Target, an SDR family NAD(P)-dependent oxidoreductase from an unclassified Mesorhizobium (possibly a single domain): KAVETRSGGLDILINNAALFDLAPIVEISRASYDRLFCVNVAGTLFMLQAAARSMIARGKGGRIINMASQAGRRGEALVAVYCATKAAVISLTQSAGLDLIKHRINVNAIAPGVVDS

Starting binder, a 71-residue minibinder: MEREITREEYEEYKKIAIEKLGSGFIGNNRTYAYFPEDEDEDEPRVAIVEYDAETDTYTLFEAKGNILINQ

Predicted structure:
């Protein structure tokens, strides 16, 4: 999704791409796998990449927040692919954070659980 | 706009952030974000509170433009 920042470049990216399907393991289709990874993982990564490039070019740092999920830390029946994509988002967040800190870009994730426990 | 805040202010903003967006942060567990109520309806507003353990400082960062929300 394109963003227009006419006055000074991008300060904050919020990555909130999420899609899921319900299927037992033995019924997961390749089409569903591809779609969930395209939206949840590739969508997060390449939007983050574009934002980071913009922030680096501006030279004033920035902040990126990816929406993960508690599902990315624990599995749950019927949503295996979704859980896997959210685990990938967590890993990408950690790697991007280590790489981008030298540009003063803070990369973090929110992992909403069900309501506070 | 960025300013240093007290620990008490940070904890209050953190509470608001969790209430608005849900609990749980991955990574350093020290950064929280939310969308404050709109006092100016022209542009979205984002607030981020951070703790920097290296300097032992708490920071509020507010932006009213230059924000991308990928949905």
């Amino acid at each position: 999704k394109a963003v227009e920042t006419r006055s000074g470049g991008l300060d904050i990216l919020i990555n909130n791409a999420a899609l899921f399907d319900l299927a037992p393991i033995v019924e997961i289709s390749r089409a569903s796998y591809d779609r969930l990874f395209c939206v949840n993982v590739a969508g997060t990564l390449f939007m983050l990449q574009a934002a980071a490039r913009s922030m680096i070019a501006r030279g004033k740092g920035g902040r990126i927040i990816n929406m993960a999920s508690q599902a990315g830390r624990r599995g749950e029946a019927l949503v295996a692919v979704y859980c896997a994509t959210k685990a990938a988002v967590i890993s990408l967040t950690q790697s991007a954070g280590l790489d981008l800190i030298k540009h003063r870009i803070n990369v973090n994730a929110i992992a909403p659980g069900v309501v506070d426990s | 706009m960025e300013r240093e805040i007290t620990r008490e202010e940070y904890e209050e903003y953190k509470k608001i952030a969790i209430e608005k967006l849900g609990s749980g942060f991955i990574g350093n567990n020290r950064t929280y974000a939310y969308f404050p109520e709109d006092e100016d309806e022209d542009e979205p507003r984002v607030a981020i509170v951070e703790y920097d353990a290296e300097t032992d400082t708490y920071t509020l960062f507010e932006a009213k433009g230059n924000i991308l929300i990928n949905q």

The target site comprised strands around Ile12, Ile65 and Ala109, with neighbouring loops and helices. All structures and changes in binding were computed, not measured. The starting binder, which had no reliable pose, was the first reference.

## Variant 1: Leu68Trp

Leu68Trp brought a predicted gain in complex formation and became the reference. A defined pose emerged, with the indole against target Val3, Leu10, Leu13, Met47, Ala50 and Ala51, and the backbone hydrogen-bonded to target Ile12 and Ile14. Covering this hydrophobic patch may have helped settle the strand.

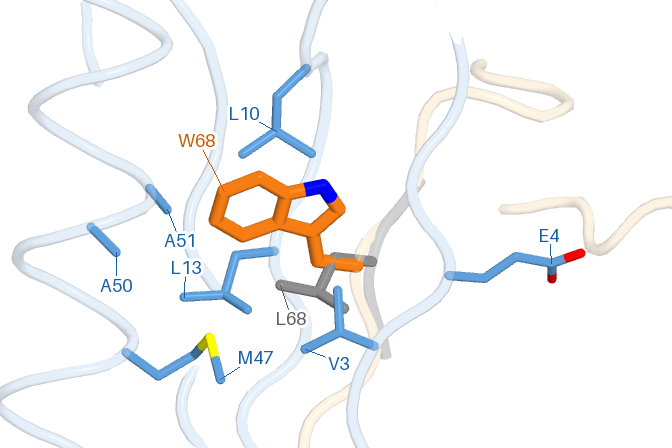
Leu68Trp near target Leu10, Leu13 and Met47, with the old side chain gray, the new one orange and target residues blue. These views use one predicted model apiece and draw its polar contacts as dashes; a bond that most other predictions lack is treated as absent in the text.

## Variant 2: Ile26Gly

Ile26Gly was predicted to bind more avidly than the reference and replaced it. Isoleucine had touched target Ile90 and paired with the target Ala109 backbone, whereas glycine only grazed target Asn108. Binder Gln71 also lost target Asn16. These losses did not explain the gain.

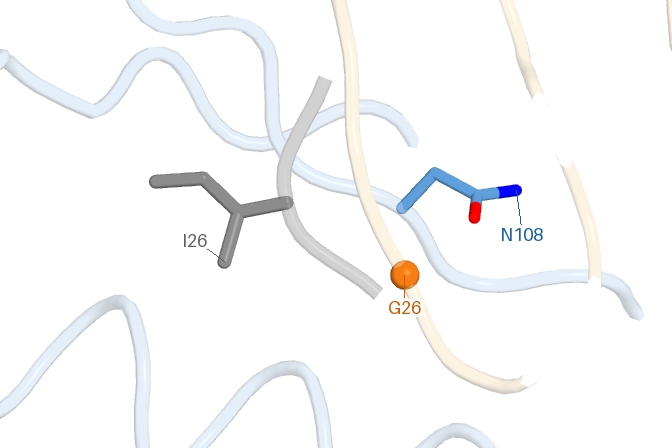
Ile26Gly beside target Asn108, with the old binder laid onto the new pose.

## Variant 3: Ile67Thr

With Ile67Thr, much predicted affinity was lost. Isoleucine had rested against target Ile12, and the variant had no reliable pose. Threonine, smaller and more polar, probably suited this hydrophobic contact poorly.

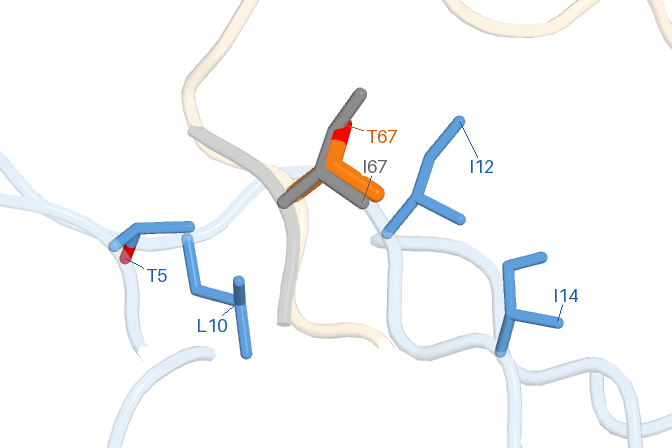
Ile67Thr near target Leu10, Ile12 and Ile14.

## Variant 4: Glu50Asp

Glu50Asp came out far looser than the reference in the prediction. Glutamate had formed a salt bridge with target Arg63 and a hydrogen bond to target Asn106. Aspartate kept the charge but gave no dependable pose, suggesting that reach mattered.

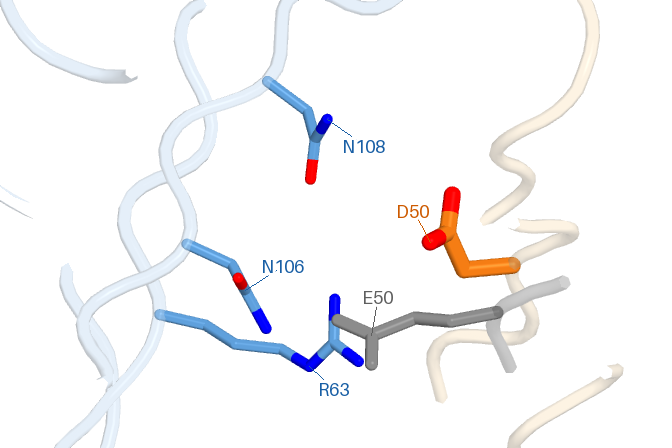
Glu50Asp near target Arg63, Asn106 and Asn108.

## Variant 5: Leu21Ile/Phe25Val/Asn29Lys/Asn70Asp

Leu21Ile/Phe25Val/Asn29Lys/Asn70Asp led to a predicted loss in complex formation. Binder position 21 loosened its contact with target Ile110, and Asp70 lost hydrogen bonds to target Asn15 and Ala17. Val25 kept phenylalanine's contacts and added target Arg73, while Lys29 engaged target Asn106 and Asn108. No single mutation could be blamed.

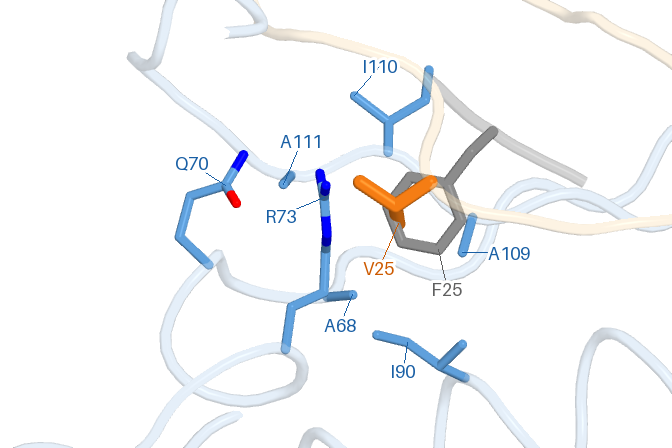
Phe25Val near target Arg73, Ile90 and Ala109.

## Variant 6: Asn66Leu

The Asn66Leu variant was expected to bind far less avidly than the reference. This loop asparagine had hydrogen-bonded to target Ser7 and Asp11 and paired with the backbone of target Asp11 and Ile12. Leucine, whose side chain cannot hydrogen-bond, left the pose undefined, perhaps by disturbing the entry into the following strand.

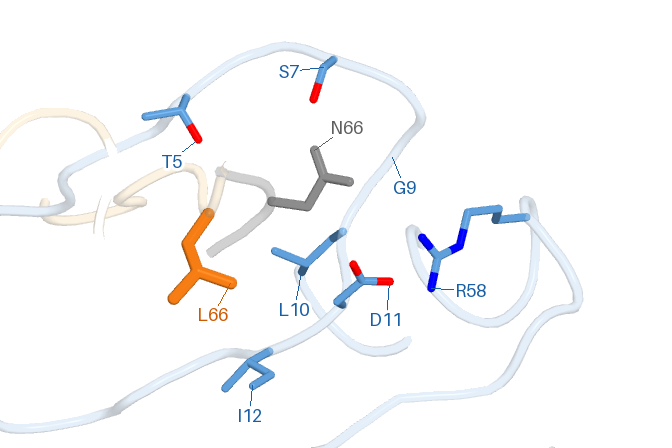
Asn66Leu near target Ser7, Asp11 and Ile12, with the variant laid onto the earlier design's pose.

## Variant 7: Gly22Phe

As a result of Gly22Phe, predicted affinity fell. The loop glycine had skimmed target Ile110 and Pro112. Phenylalanine lay against target Met67 and Ile110, and binder Phe61 gained target Gly62. The added contacts did not account for the loss, though the loop may have needed glycine's flexibility.

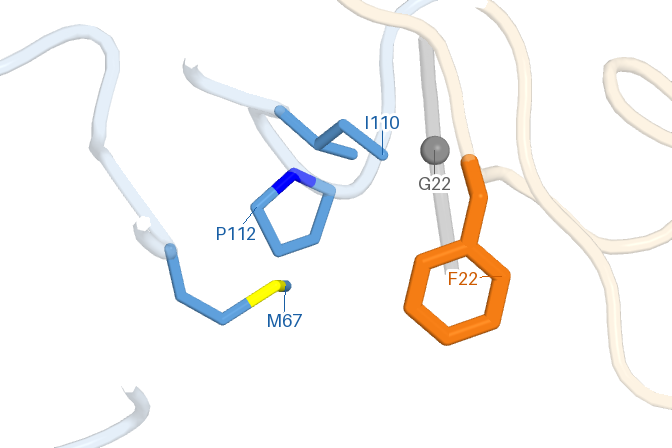
Gly22Phe near target Met67, Ile110 and Pro112.

## Variant 8: Phe25Tyr

Phe25Tyr was modelled as on par with the reference, which was retained. Phenylalanine had contacted target Ile90 and Ala109 through Ala111, while tyrosine kept only Ala111. Binder Gln71 regained target Asn16, and binder Asn66 lost a hydrogen bond to target Asp11. The aromatic ring's packing apparently contributed little.

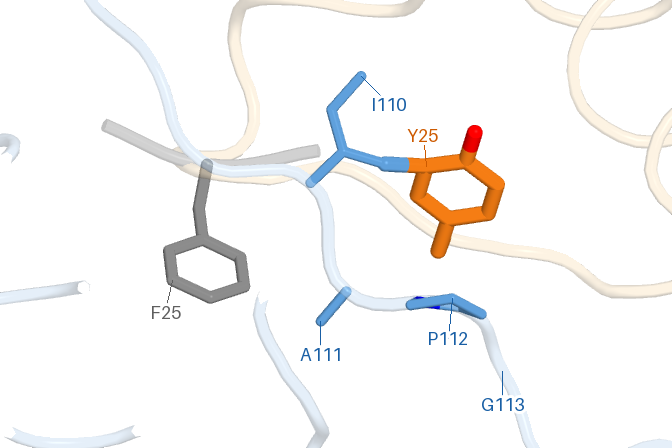
Phe25Tyr near target Ile110 through Gly113, with the old binder laid onto the new pose.

## Variant 9: Glu50Ser

Glu50Ser caused a large predicted loss in complex formation. Serine lacked the length and charge that had linked glutamate to target Arg63 and Asn106, and no reliable pose remained. Together with aspartate, this pointed to a need for a long acidic side chain.

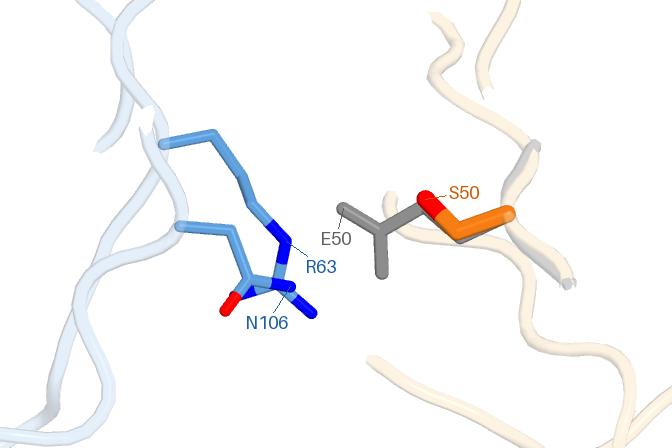
Glu50Ser near target Arg63 and Asn106, with the variant laid onto the earlier design's pose.

## Variant 10: Asn70Tyr

Asn70Tyr was predicted to bind about as well as the reference and was not kept. Tyrosine gave up hydrogen bonds to target Asn15 and Ala17, but bonded to the target Val39 backbone and added packing against target Lys1, Ala17 and Gly43. Binder Gln71 and Asn66 changed as in Phe25Tyr. Gains and losses seemed to cancel.

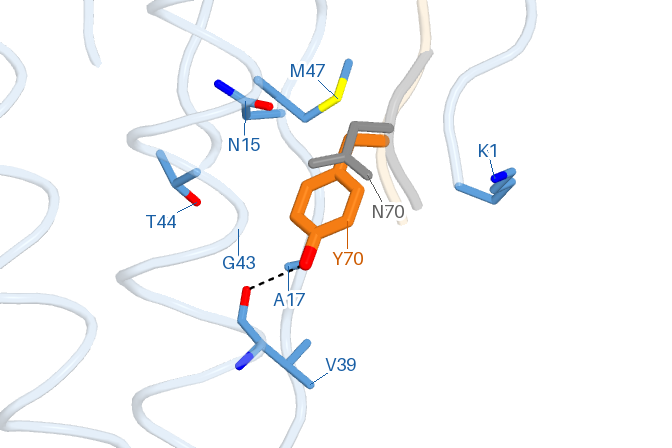
Asn70Tyr near target Asn15, Val39, Gly43 and Met47.

## Variant 11: Ile48Tyr

With Ile48Tyr, predicted affinity dropped sharply. This strand isoleucine had nestled against target Ile12, Arg63 and Ile65. Tyrosine gave no settled pose, plausibly because its ring and hydroxyl were too bulky for the space.

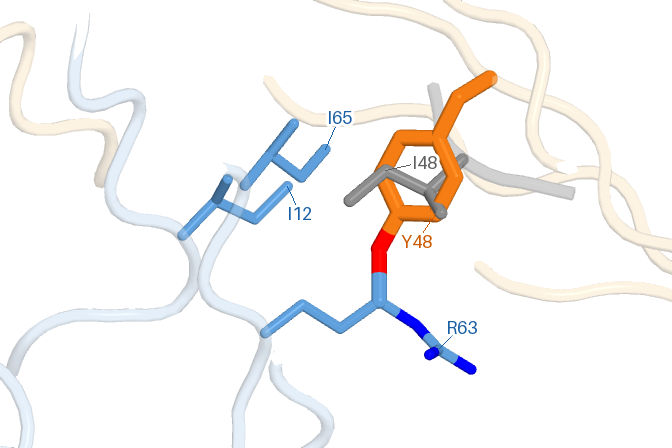
Ile48Tyr near target Ile12, Arg63 and Ile65.

## Variant 12: Trp68Phe

Trp68Phe was modelled as far looser than the reference. Tryptophan had covered the target patch around Leu10, Met47 and Ala51. Phenylalanine, like the original leucine, yielded no reliable pose, so hydrophobicity alone appeared insufficient.

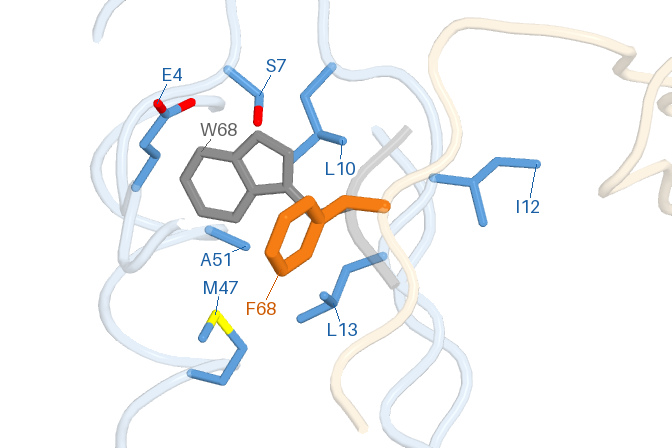
Trp68Phe near target Leu10, Leu13, Met47 and Ala51.

## Variant 13: Gln71Phe

Gln71Phe produced a predicted loss in complex formation. The terminal glutamine had brushed target Lys1, Asn16 and Ala17, and phenylalanine brushed only Asn16. The ring probably stayed exposed, with no hydrophobic partner.

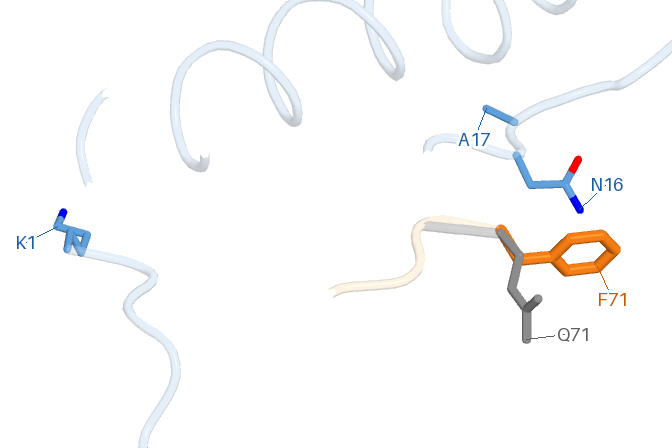
Gln71Phe near target Lys1, Asn16 and Ala17.

## Variant 14: Phe25Ile

Phe25Ile was expected to bind far more avidly and became the reference. Isoleucine retained target Ile90, Ala109 and Ala111, exchanged target Ile110 for Ala68, and gained a backbone hydrogen bond to target Arg73. Binder Asn29 gained target Asn106, while binder Ile48 and Glu50 lost packing on target Ile65 and Arg63, respectively. Isoleucine, a good strand former, may have fitted better than either aromatic residue.

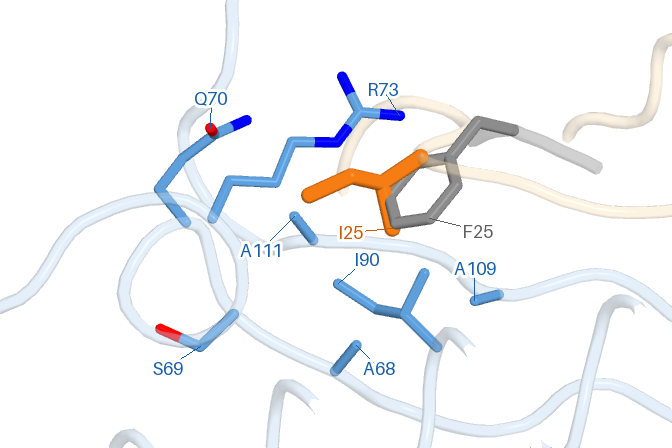
Phe25Ile near target Ala68, Arg73, Ile90 and Ala109.

## Variant 15: Leu21Met/Gly24Pro/Arg30Glu/Ala33Phe

As a result of Leu21Met/Gly24Pro/Arg30Glu/Ala33Phe, predicted affinity rose, and this variant became the reference. Phe33 reached target Ile14, Ile65, Met67 and Ile110, where alanine had scarcely made contact. Pro24 settled against target Ile110, and binder Ile48 recovered target Ile65. Met21 touched the target more lightly than leucine, and position 30 still had no lasting contact. Added hydrophobic burial was a plausible cause, but no mutation was tested alone.

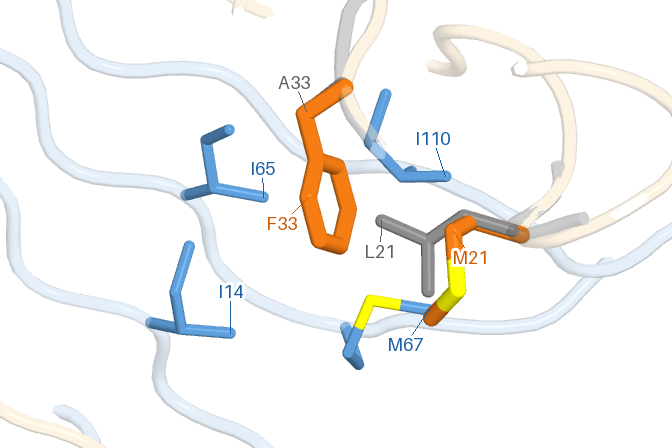
Leu21Met and Ala33Phe near target Ile14, Ile65, Met67 and Ile110.

## Variant 16: Trp68Ala

Trp68Ala came out level with the reference in the prediction and was not kept. Alanine lost the indole's packing but preserved the backbone bonds to target Ile12 and Ile14, and binder Phe35 and Val46 gained target Ile14. The contacts did not explain why alanine was tolerated when phenylalanine was not. The intervening mutations may have made the indole dispensable.

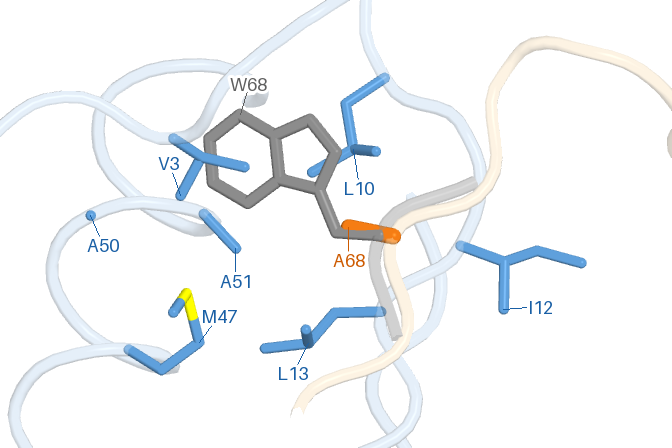
Trp68Ala near target Leu10, Ile12 and Met47.

## Variant 17: Met21Ile/Pro24Met/Ile25Val/Ile69Tyr

Met21Ile/Pro24Met/Ile25Val/Ile69Tyr gave a large predicted loss in complex formation. Met24 lost proline's firm contact with target Ile110, and Val25 no longer packed against target Gln70 or Ile110. Ile21 stayed peripheral, and Tyr69 still met target Ile14. Binder Val46 and Glu50 gained packing on target Ile14 and Arg63, respectively. Thinner coverage of Ile110 may have contributed, but the effects could not be separated.

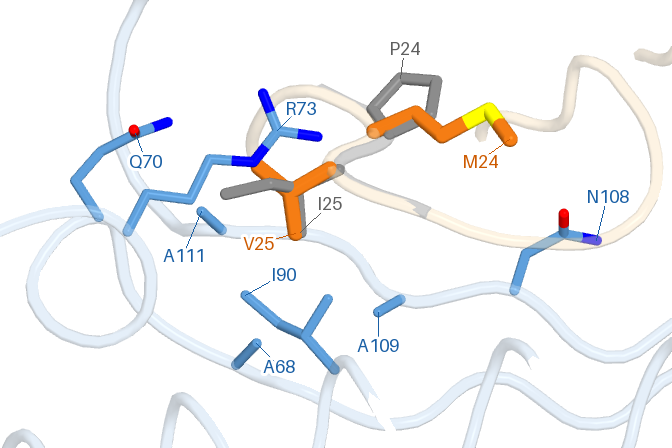
Ile25Val and Pro24Met near target Gln70, Arg73, Ile90 and Ala109.

## Final design and target preferences

The best design was variant 15, which carried Leu21Met/Gly24Pro/Phe25Ile/Ile26Gly/Arg30Glu/Ala33Phe/Leu68Trp. It had a confident modelled interface and was predicted to bind far better than the start.

Final binder: MEREITREEYEEYKKIAIEKMGSPIGGNNETYFYFPEDEDEDEPRVAIVEYDAETDTYTLFEAKGNIWINQ

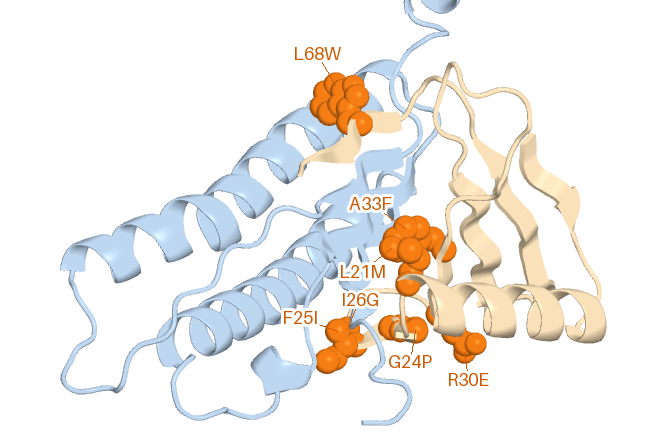
The whole final complex, with the target pale blue, the binder pale orange and side chains that differ from the start as orange spheres.

The predictions favored backbone pairing along two target stretches: binder positions 66 to 70 with target Asp11 to Ala17, and binder positions 23 to 28 with target Val107 to Ala111. On the binder, they favored isoleucine at 25, 48 and 67 against hydrophobic target residues, glycine at 22 and 26, asparagine at 66, and glutamate at 50 to reach target Arg63 and Asn106. Binder Pro24 and Phe33 covered target Ile110 but were supported only as part of a group. Tryptophan at 68 established the pose, although alanine later did as well.

The predictions disfavored shortening binder Glu50, threonine at 67, leucine at 66, leucine or phenylalanine at 68 in the early designs, and the aromatic rings tried at 22, 48 and 71.